Researcher: The target is a type II toxin-antitoxin VapC family toxin from the TACK group: MRVTRLSGVNVIDKNIIIYGYLNIDRRKREICRDILMMGFNGEYTPVIINHVMYEVLYELRYTYKLDEDTLETILGGIIFSEKWMKIDYRVSTIEKAREIQGMYGVSTSTAIILATMDEYNLKKIITDRGEFLVYPGVEVINPFTEVE

The starting design is a 93-residue minibinder: GLKDLTDDFNDKIDKILKYHKKELKKARKESGGSSGGSDSAPVKKAKRDLKQAIYFAIPMFRFKSEEVDDYDPDLVEKVIKKALKEMREVLKQ

In silico complex, binder last:
């Protein structure tokens, strides 16, 4: 997918952030860097859900072992940005997540994100996780399958 | 190239720090000069404003620097960490 045409409100999944900031895969980094830059510039509205932020923090700290200064600049850039919409799920959201998980067989992480999107009427997600494709009513943008 | 981007970034950081140092000092005076464990609402706002300005400038520099021919990731991250440390010094005052 060409990322030059992003518009509207898009939930950003963890791997978009991780690939954009870390040199894990050069092609994916270039794609995700462009997606993140467009959001920071206000070309579309990026959404961070608190569950996704927890997963980003966990991976950056424990999987990739970033030093605290680098971690702060990444997380702070999102947390203090007026361009990013910040969405928190509630304790009650977990019941919806269990229902989605039972119906569609997705992971707990995906179910929480979907339940949160339903509660806030969020329709679009940028993600490389194929699990989102089984859920009706959400437009999935996988930037890696359609970009050279 | 990278030197020009770095010089521009450092100039922007210096201007941000100068302006917000003044605003934070003003907020502390209005709040009786208290610092440490419990910041007043004006001091909290002044700190948030400084953080917001610095944290916005960082991704702009980080991502744009990757587009130049003489890109040096170690230098870019060192420059960013210096800006972060300077912000922390202002926040302490």

How does it sit?

Modeller: All structures and binding outcomes here are computed, not measured. The binder's second helix lays Tyr55 against target Gly76 and Phe80, and Phe63 against target Tyr21, Arg33, Leu36 and Met37. Its third helix pairs Lys81 and Arg88 with the target's acidic Asp67, Asp69 and Glu72.

Researcher: How does Phe63Leu + Tyr71Phe + Leu84Asp alter the interaction?

Modeller: It is predicted to be greatly diminished, with no reliable pose. Binder loop position 71 has no lasting contact, but Leu63 shrinks a well-packed side chain, and Asp84 puts negative charge where leucine touched target Asp69 and Glu72. Repulsion may contribute.

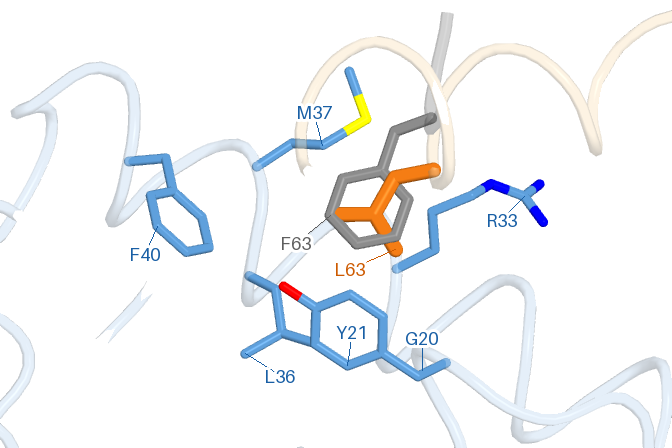
Phe63Leu near target Tyr21, Arg33 and Met37, with the old side chain gray, the new orange and target residues blue. Each close-up shows one of several predicted models, with close polar atoms joined by dashes; only those that persist from model to model count as bonds in the text.

Researcher: How would you classify Lys51Glu + Tyr55Glu + Phe63His + Lys81Ser?

Modeller: Strongly affinity-reducing, by prediction, and the placement becomes uncertain. The changes alter both binder side chains at 51 and 55 against target Phe80, make position 63 more polar, and remove Lys81's salt bridge to target Asp67. Their effects can't be separated.

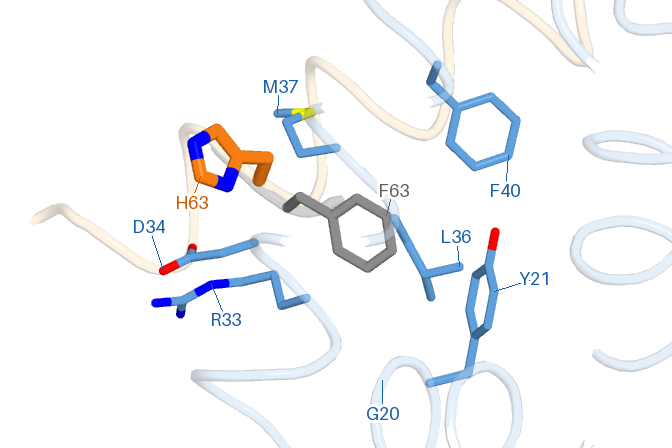
Phe63His, laid onto the earlier pose, near target Tyr21, Leu36 and Met37.

Researcher: Does Tyr55Phe push affinity up or down?

Modeller: Up, in the prediction, so this becomes the template. The ring loses its hydrogen bond to target Glu72, but still lies against Glu72, Gly76 and Phe80 and adds Thr73. Packing seems to matter more here than the hydroxyl.

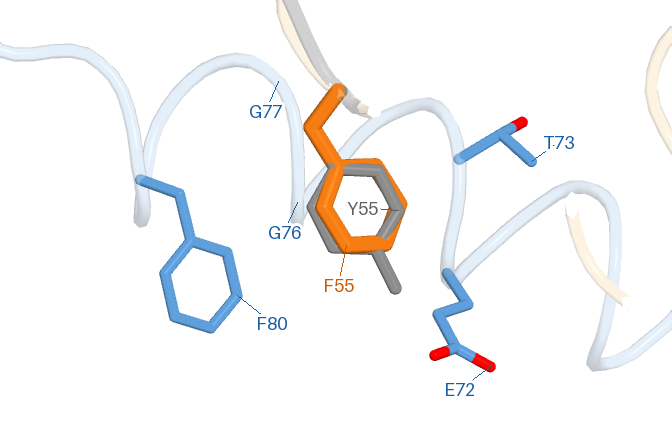
Tyr55Phe with target Glu72, Thr73, Gly76 and Phe80.

Researcher: Good or bad for binding: Gln52His + Phe56Tyr + Ile80Ala + Leu84Phe?

Modeller: Predicted to be very bad, with no dependable pose. In the template, Gln52 hydrogen-bonds to target Glu82, Phe56 grazes target Phe40, and Ile80 and Leu84 both touch target Thr73. Shrinking one of that pair and enlarging the other may spoil the fit.

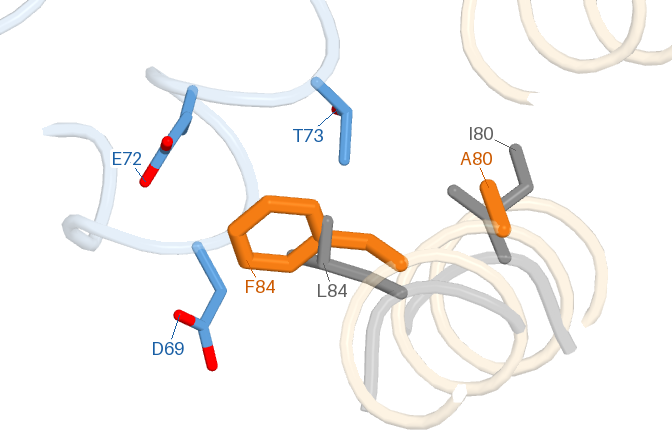
Leu84Phe and Ile80Ala near target Asp69, Glu72 and Thr73.

Researcher: Does Arg62Ala affect binding?

Modeller: It seems to: modelled binding weakens sharply. The arginine lies against target Tyr21 and hydrogen-bonds to Thr73, and alanine reaches neither. Binder Ile80 and Leu84 also lose Thr73, suggesting that Arg62 helps seat the third helix.

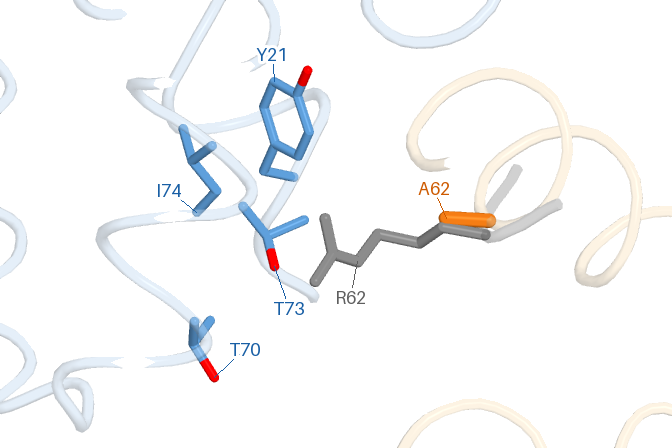
Arg62Ala with target Tyr21 and Thr73.

Researcher: What does Ser34Lys do to the interaction?

Modeller: It leaves the predicted interaction essentially unaltered and isn't kept. Neither side chain at this binder loop position makes lasting contact with the target.

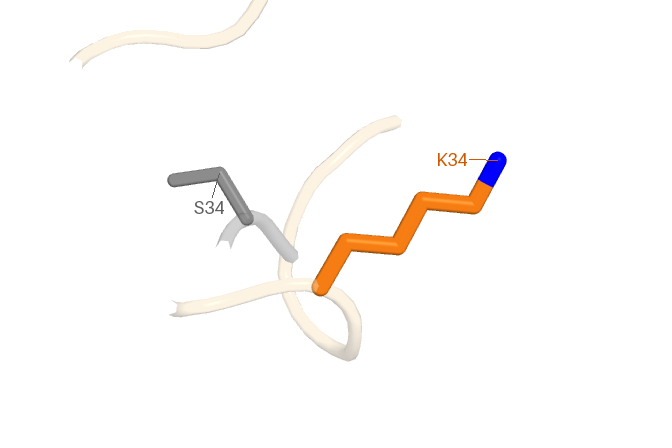
Ser34Lys, with no target residue close enough to draw.

Researcher: Is Phe56Met affinity-enhancing, affinity-reducing or neutral?

Modeller: About neutral, as computed, so the template stands. Phenylalanine skims target Phe40, while methionine skims Phe80 and Ser81. Binder Met60 trades target Phe40 for Asn41. Position 56 looks peripheral.

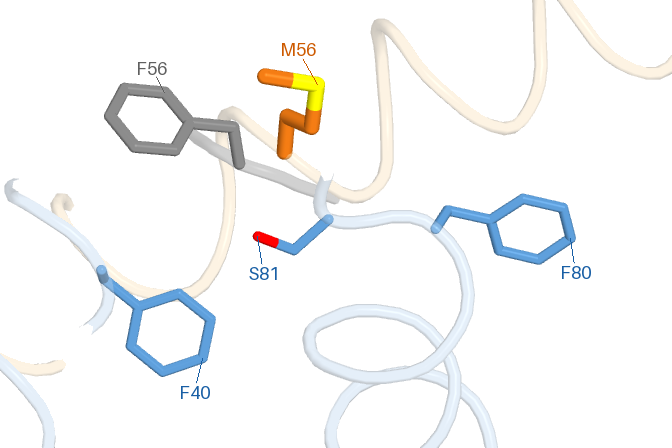
Phe56Met near target Phe40, Phe80 and Ser81.

Researcher: Which way does Phe63Leu alone move affinity?

Modeller: Far down, according to the prediction. Leucine keeps target Tyr21, Arg33 and Met37 and gains Phe40, but misses Leu36, and binder Met60 loses target Met37. In this template, the larger ring probably fills the hydrophobic patch better.

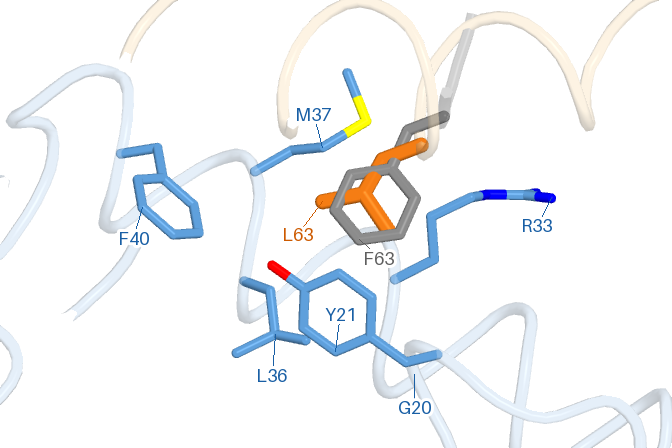
Phe63Leu with target Tyr21, Leu36, Met37 and Phe40.

Researcher: Is Phe56His + Phe63Leu + Glu67Lys good or bad for binding?

Modeller: Bad, in the model. His56 stays marginal and Leu63 again misses target Leu36. Binder position 67, previously just brushing target Arg33, now rests on it and forms a salt bridge with Asp34. However, binder Met60 loses target Met37 and Phe40.

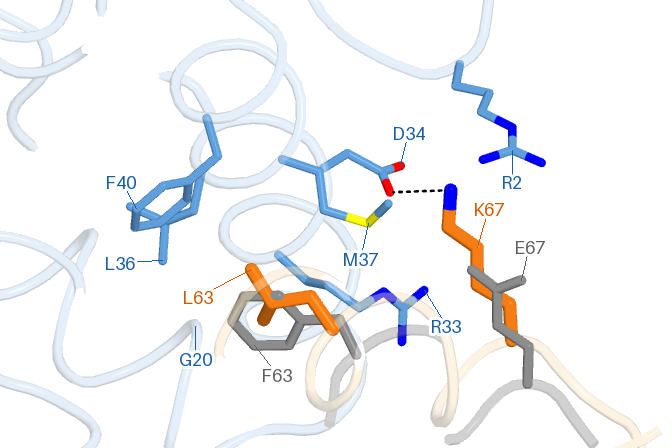
Phe63Leu and Glu67Lys near target Arg33, Asp34, Leu36 and Met37.

Researcher: Tell me whether Phe55Leu affects binding.

Modeller: Predicted binding weakens greatly. Leucine retains target Gly76 and Phe80 but loses Glu72 and Thr73, and binder Met60, Arg62 and Ile80 shed contacts too. Glycine leaves the target helix's surface exposed, which a flat ring probably covers better.

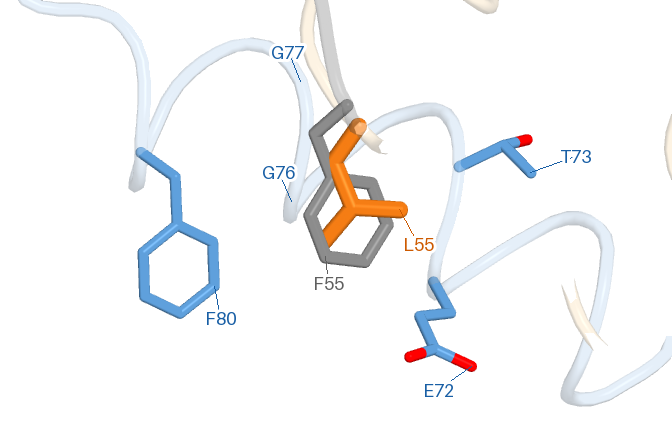
Phe55Leu with target Glu72, Thr73, Gly76 and Phe80.

Researcher: How does the interaction respond to Phe55Tyr + Ile58Leu + Glu66Lys + Arg88Gln?

Modeller: The model has it much diminished, without a trustworthy pose. The less favored tyrosine returns, and position 58 changes shape against target Thr73. Lys66 reverses the charge facing target Arg29 and Arg33, while Gln88 cannot keep the salt bridges to target Asp69 and Glu72. Any could contribute.

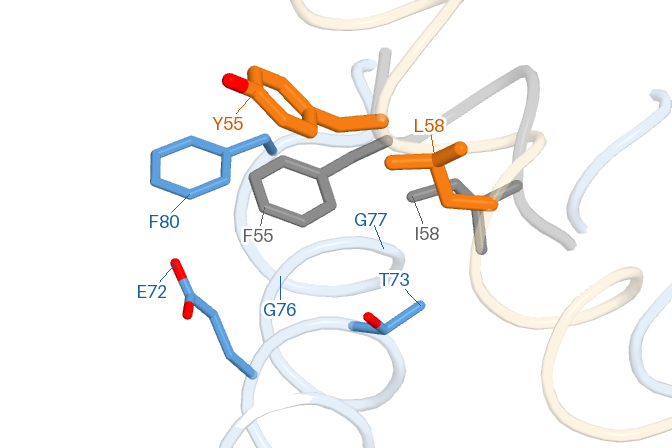
Phe55Tyr and Ile58Leu near target Thr73, Gly76 and Phe80.

Researcher: Classify Lys51Leu + Pro59Ala + Phe63Leu + Glu66Gln.

Modeller: Predicted affinity-enhancing, and all four changes enter the template. Leu51 keeps target Phe80, and Ala59 keeps Phe40 while probably suiting a helix better than proline. Gln66 trades salt bridges with target Arg29 and Arg33 for packing against them and a hydrogen bond to Gly20's backbone. Binder Glu67 now pairs with Arg33. Leu63 still misses target Leu36, so the other changes apparently compensate, though none can be singled out.

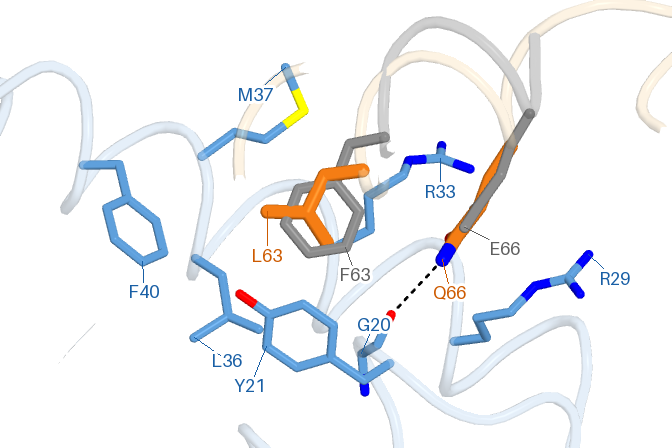
Phe63Leu and Glu66Gln near target Gly20, Arg29, Arg33 and Met37.

Researcher: Does affinity rise or fall with Met60Phe + Glu77Asp + Leu84Ala + Met87Leu?

Modeller: It is expected to fall steeply, and no convincing pose emerges. Binder positions 77 and 87 have little or no contact. Phe60 may crowd target Met37 and Phe40 where flexible methionine fitted, and Ala84 may leave a gap beside target Asp69 and Thr73.

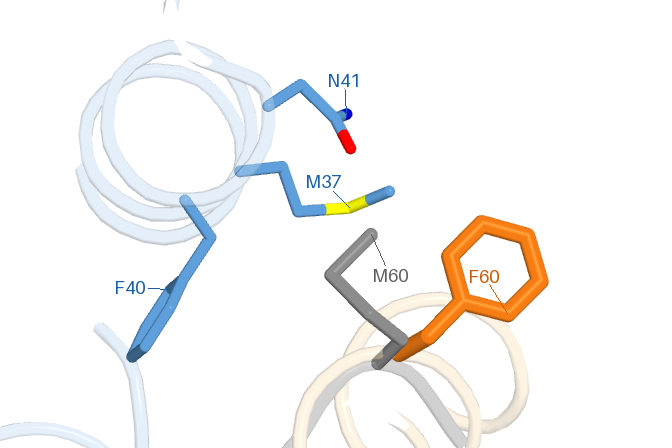
Met60Phe, laid onto the earlier pose, near target Met37, Phe40 and Asn41.

Researcher: Good or bad: Glu67Lys alone?

Modeller: Very bad for predicted binding, with the placement uncertain. The glutamate's salt bridge to target Arg33 gives way to a like charge. Lysine reached target Asp34 in an earlier variant, but that option evidently doesn't rescue this template.

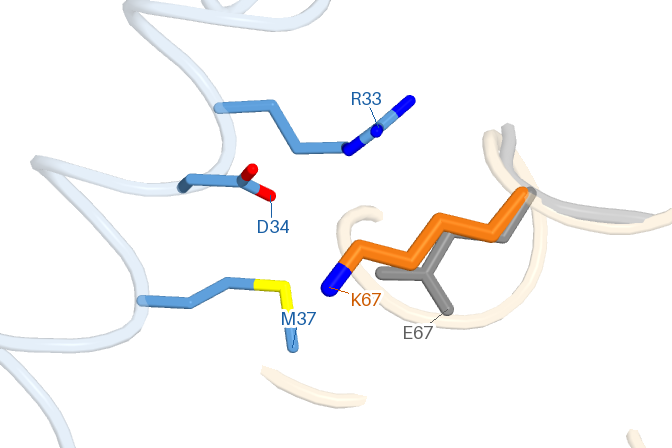
Glu67Lys, laid onto the earlier pose, near target Arg33 and Asp34.

Researcher: Does Met60His + Gln66Glu + Glu67Met + Arg88Tyr affect binding?

Modeller: Computed binding weakens greatly, leaving no reliable pose. His60 brings polarity to target Met37 and Phe40, and Glu66 replaces the glutamine bonded to target Gly20. Met67 and Tyr88 remove the charges paired with target Arg33 and with Asp69 and Glu72, respectively. The cause isn't isolated.

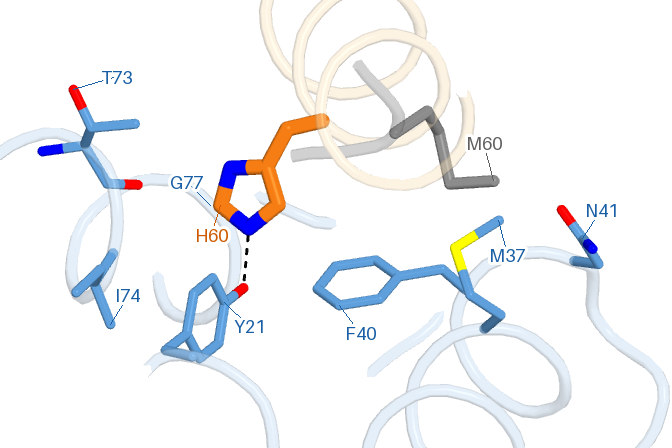
Met60His near target Met37, Phe40 and Asn41.

Researcher: How does Arg62Glu + Glu77Asp + Leu84Lys alter the interaction?

Modeller: It is predicted to be heavily diminished. Lys84 gains a salt bridge to target Glu72 and hydrogen bonds to Thr73 and Asp69's backbone. But Glu62, though still touching target Tyr21, loses its bond to Thr73, and Asp77 no longer grazes target Thr70. Binder Phe55 and Gln66 also lose contacts. New polar bonds don't guarantee a better interface.

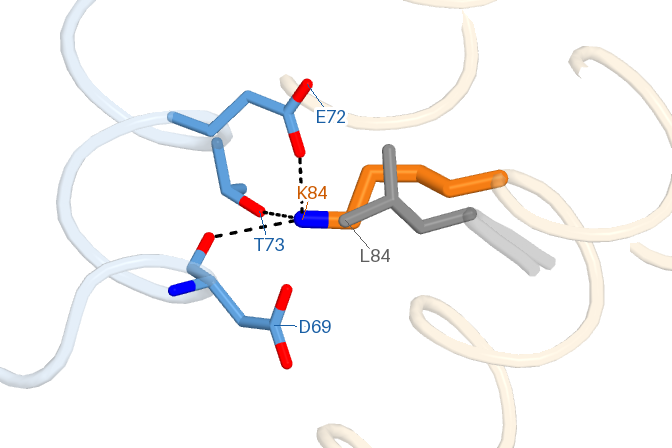
Leu84Lys with target Asp69, Glu72 and Thr73.

Researcher: How would you class Leu51Arg + Leu63Phe + Glu67Met?

Modeller: Affinity-enhancing, by prediction, making it the template. Arg51 stays against target Phe80, and Phe63 regains Leu36 while keeping Phe40. Met67 rests on target Arg33, losing the salt bridge but also the like charge beside Asp34. Binder Gln66 loses its bond to target Gly20. The restored ring plausibly helps, though it isn't tested alone here.

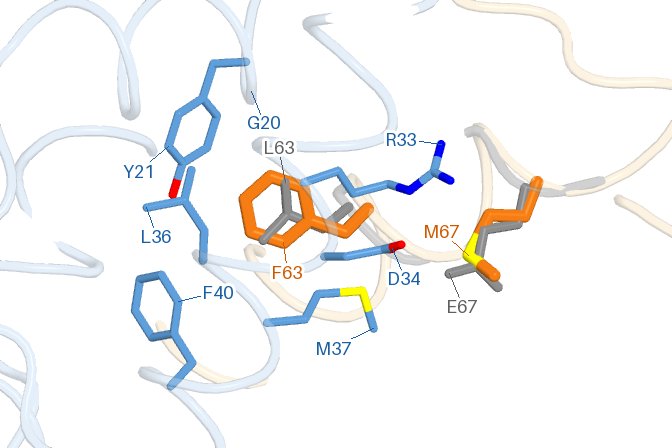
Leu63Phe and Glu67Met near target Arg33, Asp34, Leu36 and Phe40.

Researcher: Which design is best overall?

Modeller: That one. It carries Lys51Arg + Tyr55Phe + Pro59Ala + Glu66Gln + Glu67Met relative to the start, with far better predicted binding and a confidently modelled interface. Its sequence is: GLKDLTDDFNDKIDKILKYHKKELKKARKESGGSSGGSDSAPVKKAKRDLRQAIFFAIAMFRFKSQMVDDYDPDLVEKVIKKALKEMREVLKQ

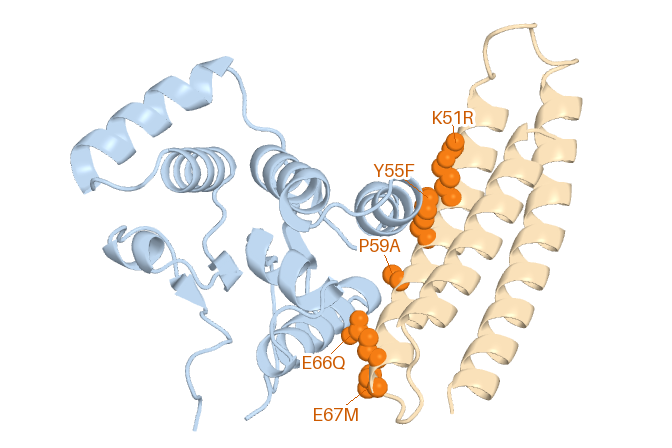
The final complex, with the target pale blue, the binder pale orange and side chains differing from the start as orange spheres.

Researcher: What does this target want from a binder?

Modeller: The predictions favor phenylalanine at binder position 55, across the target helix from Glu72 to Phe80, and at 63, against target Tyr21, Leu36, Met37 and Phe40. Between them, they favor Arg62, long enough to touch target Tyr21 while hydrogen-bonding to Thr73.

With less certainty, because the changes came in groups, they favor Ala59 and Met60 by target Phe40, uncharged Gln66 and Met67 by target Arg33, aliphatic Ile80 and Leu84 by target Thr73, and positive Lys81 and Arg88 facing the target's acidic patch. Binder position 51 accepts lysine, leucine or arginine against target Phe80, while loop position 34 and peripheral 56 offer little in these trials.

They argue against shrinking either key ring, shortening Arg62, or placing lysine at 66 or 67 beside the target's arginines, although context matters, as Leu63 shows.